The starting design was a 72-residue helical minibinder against a hemerythrin-like domain-containing protein from Pseudomonadota, and it sat with its second and third helices across a mostly helical face of the target.

Target sequence: MISIRDVMTTDHKRCDALYAQAELYVSNNDWENAQIFANDFIESLLSHFTHEEEILFPAFEDATGMRHGPTEMMRHEHEQMRALVSELDIALKEKNRDRYIGLSETLLIYMQQHNMKEEQMLYPMIDTDCADRAEELTKDIISKTNHAA

Starting binder: DELERRAEEFIRRAREAGERGDEAGIHELYEEFRRVFFELLRNGRADRREIQALINRVAREIFMRLIRLYRR

Here is the predicted structure of the unmutated complex.
């Protein structure tokens, strides 16, 4: 039985791996590989946010009635990170190594505290409060993640 | 130091707002925390590892206090 926490934590790790690979190639001025892996990272992270906003958060909000609680805070953080990702994409297109590295270091701090709250607190709550839908929700997310890959 | 003092103040205020059941106060505190610490992260020259650790501690406390209001 795969939990929502397990599926989403695995996706966090996938995004983390792409982040690290992209940063390595940018650091080495390997722009051909940097553009491949950074674009893949950006697409993966933005898809991760979209799946939460369109599938998980609504299911939790419907099950609990909490529409202005933890999921609202997470949506606000997604918007902050989307803004950083937009700046990161510009730095990538300009092949601006130092700007990309500074932005990616900032984004990592946003991601780590965001992911910690989800993995330790929010995802377990969703597994509990949406237990009757967990299989449906995880299958939907896995399907959409594989299509985006 | 001053960043650590600010972080401990946010944590104390989060605990107090939670004990009062002050949901609006927790949201206002989160907005203030976000403005202070994430702006410093983006524009400051402070040690990023120190800021990261402080952000993690404060963000966790504020989020936990919000969740506790909804769980009673």
């Amino acid at each position: 039985m795969i939990s929502i926490r397990d599926v989403m934590t695995t996706d966090h790790k996938r995004c983390d791996a792409l982040y690290a690979q992209a940063e390595l190639y940018v650091s080495n001025n390997d722009w051909e590989n940097a553009q491949i892996f950074a674009n893949d990272f950006i697409e993966s992270l933005l898809s991760h946010f979209t799946h939460e906003e369109e599938i998980l958060f609504p299911a939790f909000e419907d099950a609990t009635g909490m529409r202005h609680g933890p999921t609202e805070m997470m949506r606000h953080e997604h918007e902050q990170m989307r803004a950083l990702v937009s700046e990161l994409d510009i730095a990538l297109k300009e092949k601006n190594r130092d700007r990309y590295i500074g932005l990616s270091e900032t984004l990592l701090i946003y991601m780590q505290q965001h992911n910690m709250k989800e993995e330790q607190m929010l995802y377990p709550m969703i597994d509990t409060d949406c237990a009757d839908r967990a299989e449906e929700l995880t299958k939907d997310i896995i399907s959409k993640t594989n299509h985006a890959a | 130091d001053e960043l650590e003092r600010r972080a401990e103040e946010f944590i104390r205020r989060a605990r107090e707002a939670g004990e009062r059941g002050d949901e609006a106060g927790i949201h206002e505190l989160y907005e203030e925390f976000r403005r202070v610490f994430f702006e410093l992260l983006r524009n400051g020259r402070a040690d990023r590892r120190e800021i990261q650790a402080l952000i993690n501690r404060v963000a966790r406390e504020i989020f936990m206090r919000l969740i506790r209001l909804y769980r009673r």

Binder helix 2 ran past the target's His68, Met73, Glu77 and Tyr110. Helix 3 stretched from the target's Glu105 and Ile109 to a hydrophobic patch around Pro70, Met121 and Met125, where the binder's Phe63 and Ile67 rested. All the structures here, and every gain, loss or tie, are computational estimates rather than measurements.

Trial 1 was L41I, in helix 2, where the binder's Leu41 lay against the target's Thr106 and Ile109. Predicted affinity was essentially unchanged, and the swap was not kept. Ile41 held on to Ile109 but lost Thr106, suggesting that the latter contact mattered little.

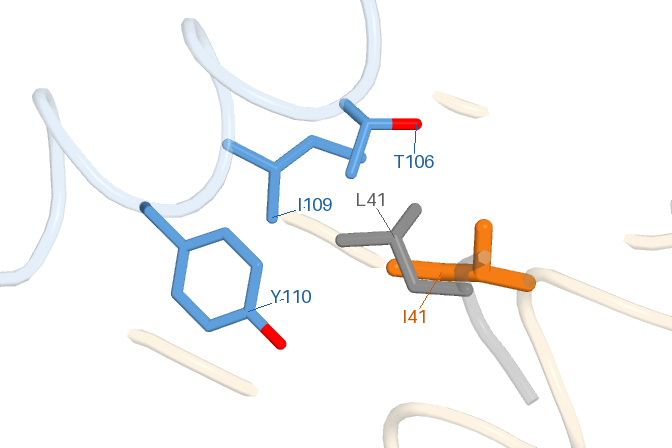
L41I near the target's Thr106, Ile109 and Tyr110, with the old side chain gray, the new one orange and target residues blue. Each close-up shows one of several predicted models, with close polar atoms joined by dashes; some don't hold up in repeat predictions, and the text doesn't count them.

Trial 2 combined E23Q/Q52S/I67Y/Y70S. The binder's Glu23 had grazed the target's His68, and Gln52 had touched Ile109 while hydrogen-bonding to Gln112. Ile67 had nestled among the target's Pro70, Met121 and Met125, and Tyr70 had covered Met66 and Gly69. Computed binding went down sharply, so the starting design stayed. The variant could not be placed reliably on the target. Crowding the hydrophobic patch with a tyrosine was one possible cause, but no single swap could be blamed.

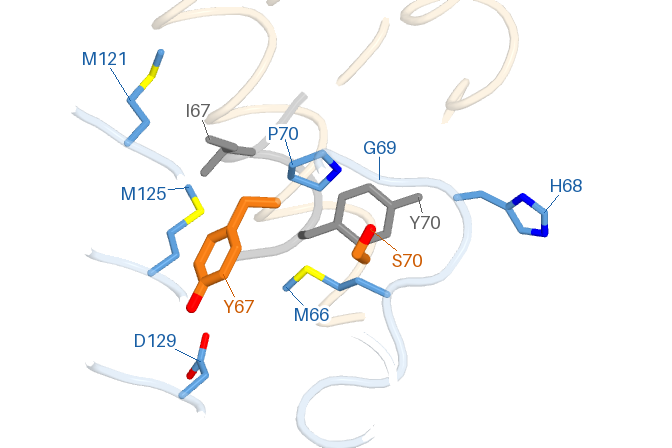
I67Y and Y70S, with the target's Met66, Gly69, Pro70, Met121 and Met125.

Trial 3, A59L, changed a helix 3 alanine that only brushed the target's Gln113 and Lys117. The swap was expected to reduce affinity greatly and was dropped. No trustworthy bound arrangement emerged, probably because the gap was too narrow for leucine.

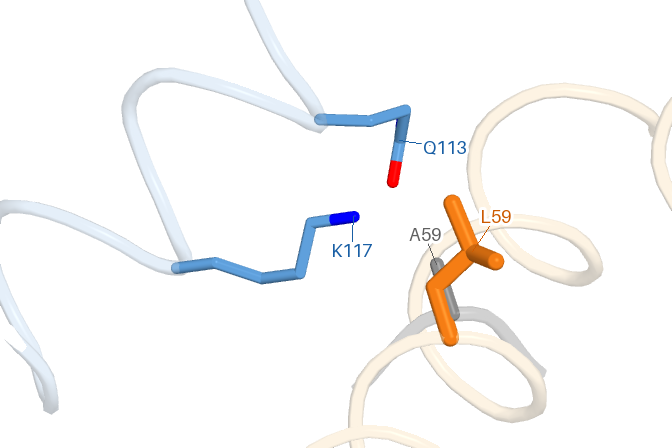
A59L beside the target's Gln113 and Lys117.

In trial 4, L66W replaced a helix 3 leucine resting on the target's Gly69 and Met73. Predicted affinity was far lower, and Leu66 stayed. Again the docking was uncertain. A glycine lets a partner come right up to the backbone, and tryptophan's bulky rings may have prevented that close approach.

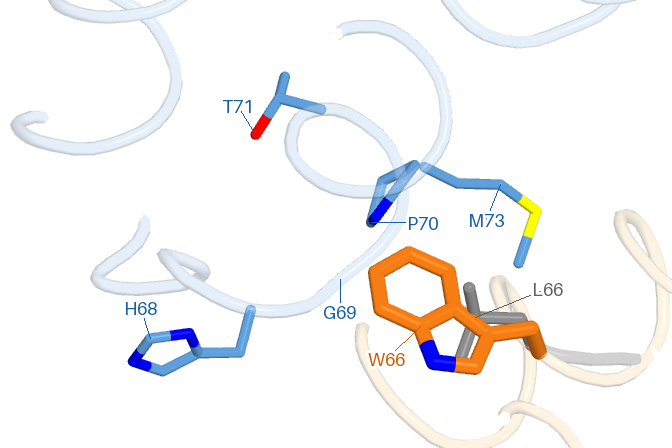
L66W overlaid on the earlier design's pose, near the target's Gly69, Pro70 and Met73.

Trial 5 was R34H, at a helix 2 arginine that leaned on the target's Gln80. Computed binding went up, making this the best design so far. His34 lay against the target's Glu77 and hydrogen-bonded to both Glu77 and Gln80. A compact ring that can donate and accept hydrogen bonds plausibly suited this polar spot better than a long, flexible arginine. Elsewhere, the binder's Arg42 lost a salt bridge to the target's Glu87.

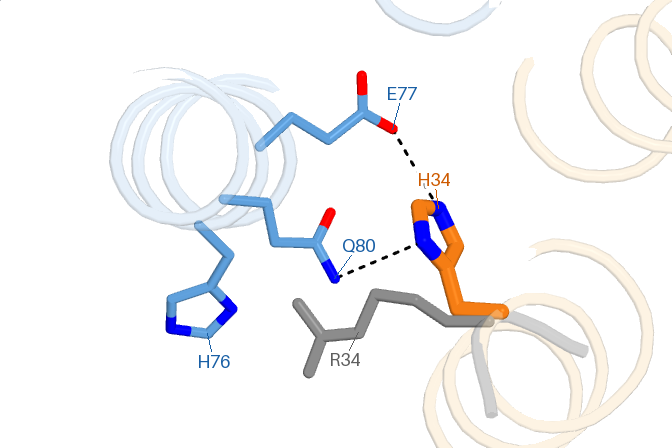
R34H with the target's His76, Glu77 and Gln80.

Trial 6 made the swap Q52L in helix 3, where glutamine touched the target's Ile109 and hydrogen-bonded to Gln112. It was expected to hurt badly and was discarded. Leu52 reached both residues but could not form the hydrogen bond, and the binder's His34 lost its bond to the target's Gln80. The site seemed to need a polar tip as well as a carbon stem.

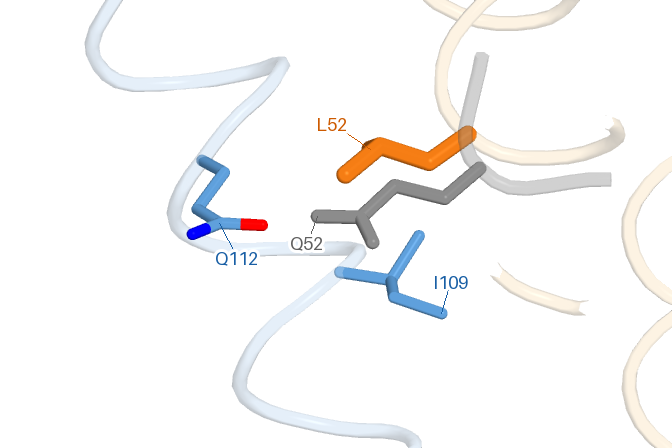
Q52L next to the target's Ile109 and Gln112.

Trial 7 tested Y70N near the end of helix 3, where the tyrosine spread over the target's Met66, Gly69 and Pro70. Predicted affinity was lower, so the swap was left behind. Asn70 reached only Met66, and the binder's Leu66 slipped off Pro70. Lost coverage may have contributed, or a polar amide may have been a poor neighbor for methionine.

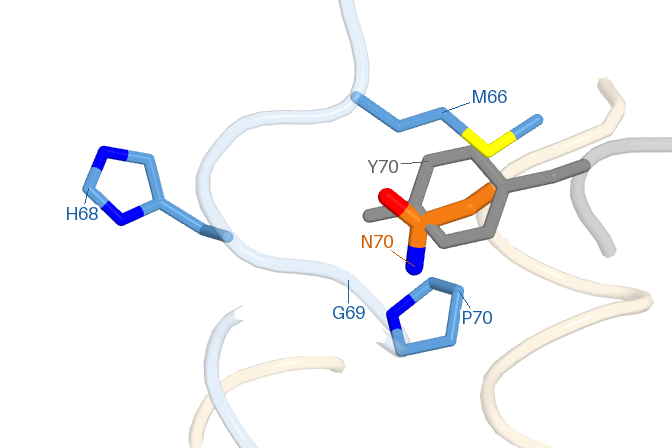
Y70N with the target's Met66, His68, Gly69 and Pro70.

Trial 8 revisited L41I, now alongside His34, with the binder's Leu41 contacting the target's Thr106, Ile109 and Tyr110. Computed binding hardly moved, and leucine was retained. Ile41 gave up Tyr110, and His34 lost its hydrogen bonds to the target's Glu77 and Gln80. That this cost so little cast doubt on those bonds as the whole explanation for histidine's benefit.

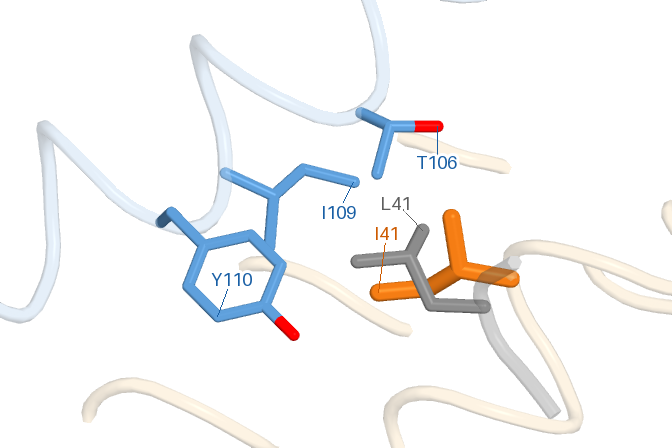
L41I in the His34 background, near the target's Thr106, Ile109 and Tyr110.

Trial 9 was A59S, with the binder's Ala59 then touching the target's Gln113. The swap was expected to enhance affinity and joined R34H in the best design so far. Ser59 fitted against Gln113 and Lys117 and hydrogen-bonded to both. Taken with the leucine result, this suggested a tight, polar slot with room for a hydroxyl but little more.

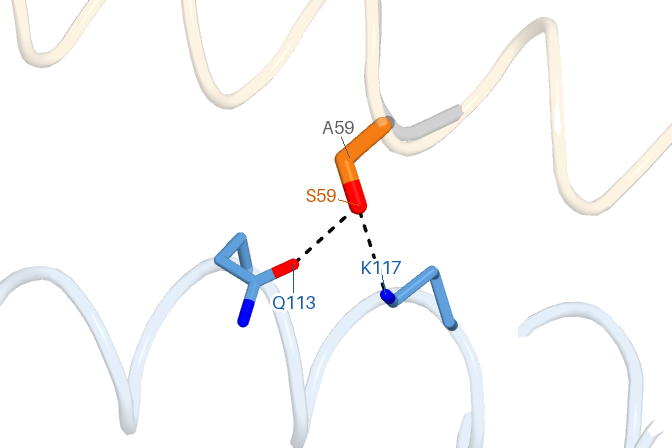
A59S with the target's Gln113 and Lys117.

Trial 10, Q52R, returned to the binder glutamine that met the target's Ile109 and hydrogen-bonded to Gln112. Predicted affinity was about the same, and the swap was not adopted at this point. Arg52 reproduced both interactions, probably because, unlike leucine, it offered a hydrogen-bond donor at the end of its stem.

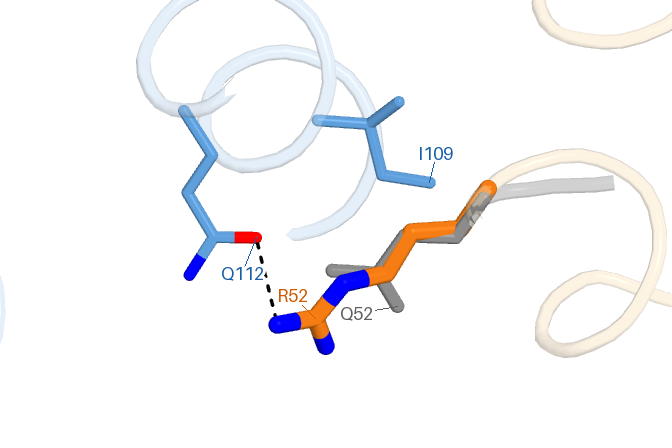
Q52R beside the target's Ile109 and Gln112.

Trial 11 bundled E23D/R42G/Q52M/Y70R. The binder's Glu23 had skimmed the target's His68, and Arg42 had hydrogen-bonded to Tyr110. Gln52 had its usual partners, Ile109 and Gln112, while Tyr70 lay over Met66 and Gly69. The set was expected to reduce affinity substantially, and none of it was kept.

Asp23 remained marginal, Gly42 had no lasting contact, and Met52 touched both partners without a hydrogen bond. Arg70 met the target's Met66 and bonded to the backbone of His68. The missing bond at position 52 echoed Q52L, and glycine can destabilize a helix, but these effects could not be separated.

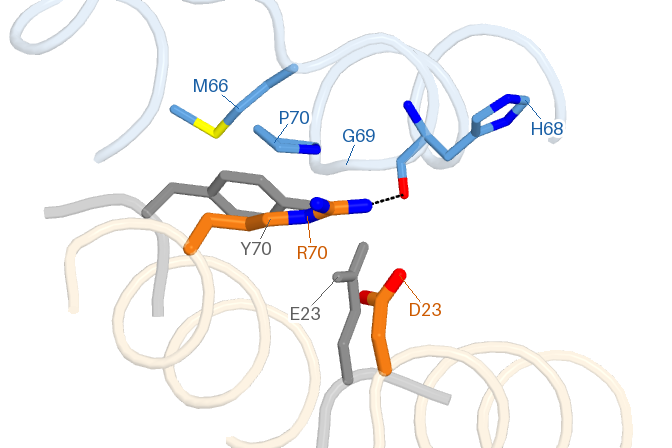
Y70R and E23D near the target's Met66, His68, Gly69 and Pro70.

Trial 12 was A24D, at a helix 2 alanine with no consistent target contact. Computed binding stayed level, and alanine remained. Asp24 found no partner either, so its charge was presumably too far away to matter.

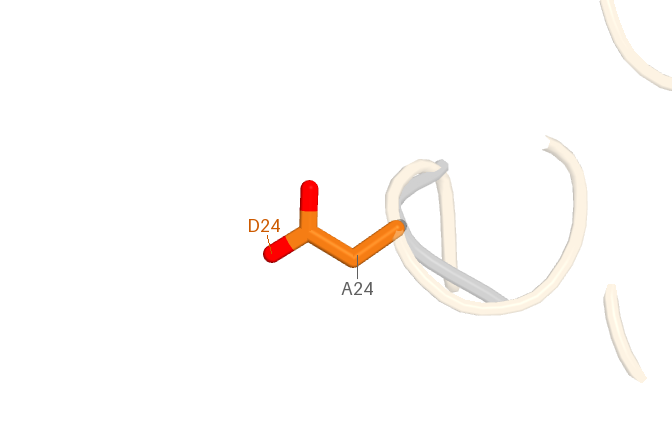
A24D, with no target residue close enough to be drawn.

Trial 13 brought together R48E/M64F/Y70K/R71L, all in helix 3. The binder's Arg48 had touched the target's Ile109 and formed a salt bridge with Glu105. Met64 had contacted Met121, Tyr70 had covered Met66 and Gly69, and Arg71 had just reached Met125. Predicted affinity was much lower, and the set was rejected. With no dependable model of the complex, the cause stayed open, though putting a glutamate opposite the target's Glu105 could have turned attraction into repulsion.

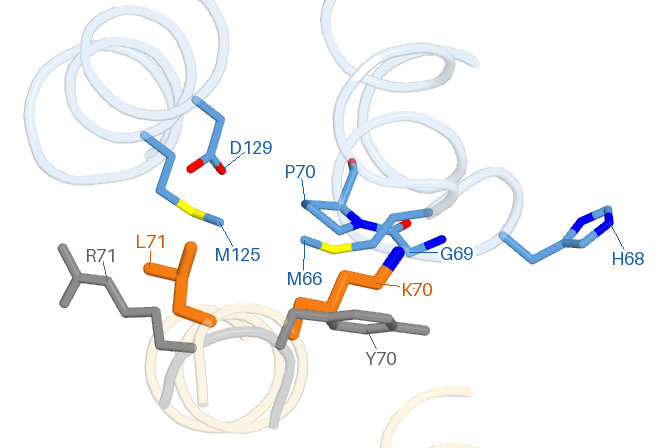
Y70K and R71L overlaid on the earlier design's pose, near the target's Met66, Gly69, Met125 and Asp129.

In trial 14, Y30F removed the hydroxyl from a helix 2 tyrosine that lay on the target's Met73 and Glu77 and hydrogen-bonded to the latter. It was expected neither to help nor to hurt appreciably, and was not carried forward. Phe30 kept both neighbors and added the target's His76, so the hydrogen bond appeared dispensable.

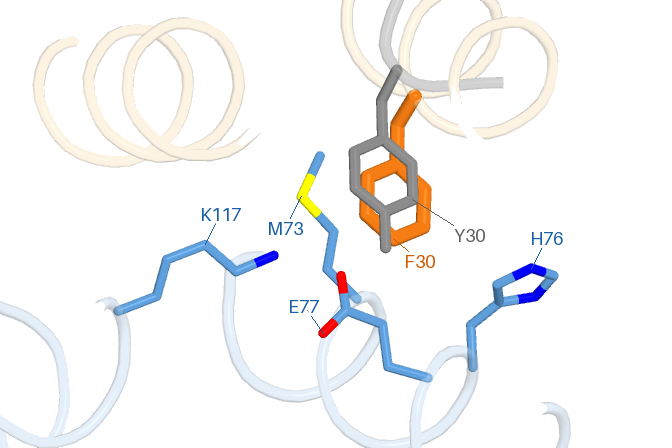
Y30F with the target's Met73, His76, Glu77 and Lys117.

Trial 15 combined Y30D/Q52R/N56I/Y70A. The binder's Tyr30 had engaged the target's Met73 and Glu77, and Gln52 had engaged Ile109 and Gln112. Asn56 had only skirted Gln112, Gln113 and Met116, and Tyr70 had rested on Met66 and Gly69. Computed binding went up, and all four swaps entered the best design so far.

Ile56 settled against the target's Gln112 and Gln113, Arg52 preserved the bond to Gln112, and Ala70 touched Met66. Asp30 kept Met73 but sat near the like-charged Glu77, normally a liability. Helix 2 also gained contacts with the target's His68, Glu72 and His76. Closer packing at position 56, or a shift allowed by removing two large rings, might have helped, but no swap could be credited alone. Q52R had been neutral by itself, and the result showed that position 70 did not strictly need a ring.

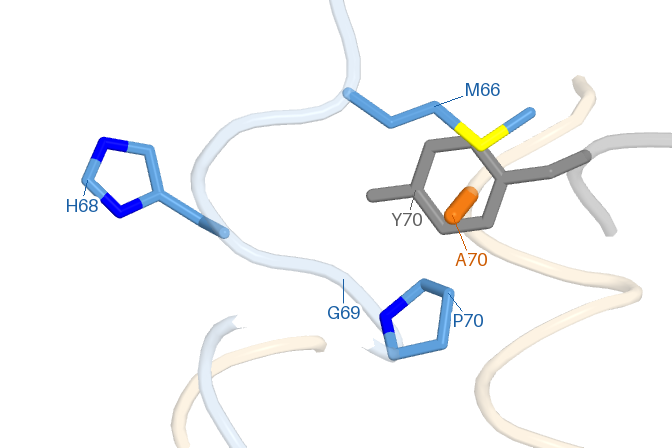
Y70A with the target's Met66, His68, Gly69 and Pro70.

Trial 16 tried M64F alone, at a helix 3 methionine by then only glancing off the target's Met121. Predicted affinity showed no real change, and Met64 stayed. Phe64 was just as peripheral, making it a less likely culprit in trial 13.

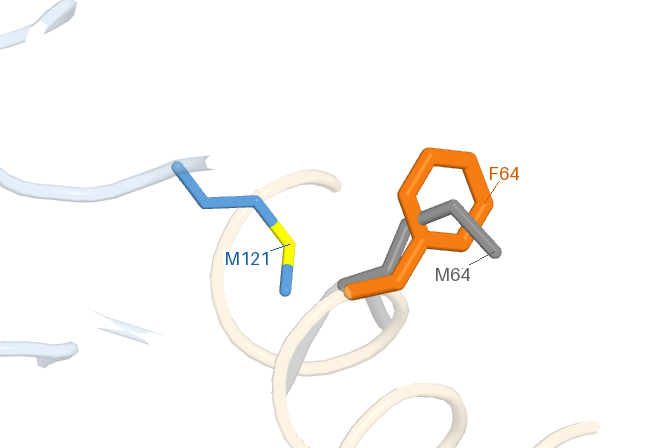
M64F near the target's Met121.

Trial 17 was F63L, at the helix 3 phenylalanine surrounded by the target's Pro70, Met73, Met74, Lys117, Met121 and Leu122. Computed binding was about level, and phenylalanine was kept. Leu63 lost Met74 and Leu122 but held the rest, suggesting that a smaller hydrophobic side chain could fill enough of the pocket.

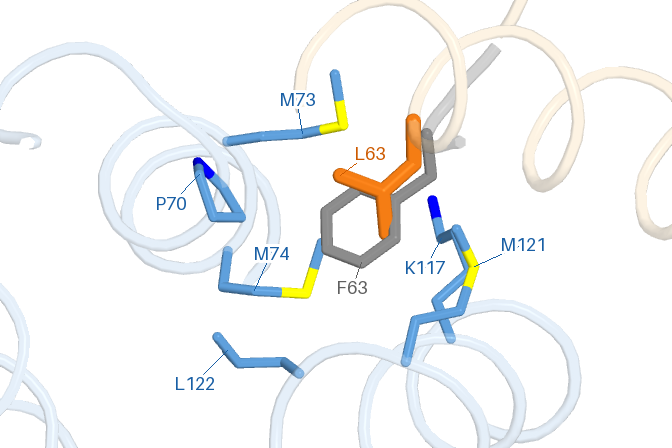
F63L among the target's Pro70, Met73, Met74, Lys117, Met121 and Leu122.

The overall best was the design from trial 15, carrying Y30D/R34H/Q52R/N56I/A59S/Y70A. Its predicted affinity was far higher than that of the start, and its interface was modelled with confidence.

Final binder: DELERRAEEFIRRAREAGERGDEAGIHELDEEFHRVFFELLRNGRADRREIRALIIRVSREIFMRLIRLARR

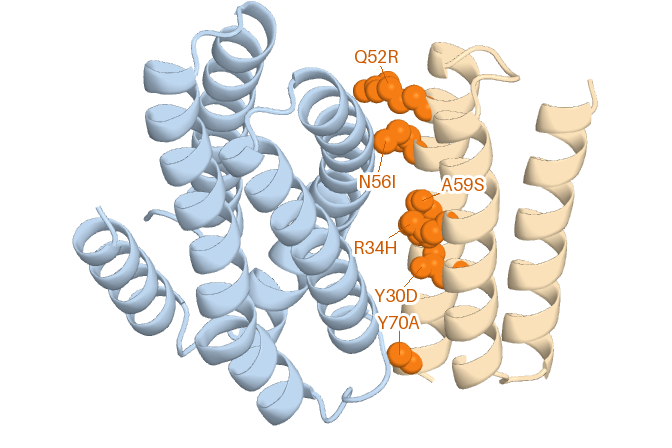
The whole final complex, with the target pale blue, the binder pale orange and side chains that differ from the start as orange spheres.

The predictions favored a hydrophobic core on binder helix 3, with Phe or Leu at 63, Leu at 66 and Ile at 67 covering the target's Pro70, Met73 and Met121. Beside it, they favored a small hydrogen-bonding serine at 59 facing the target's Gln113 and Lys117, and Gln or Arg at 52 to bond with Gln112. On helix 2, they favored histidine at 34, which ended up against the target's Tyr110 and Gln113, and accepted Leu or Ile at 41 against Ile109. Asp30, Ile56 and Ala70 had support only as part of a group, while binder positions 24 and 64 seemed to matter little. The changes to avoid, by these predictions, were bulk at 59 or 66, a purely hydrophobic side chain at 52, and asparagine at 70.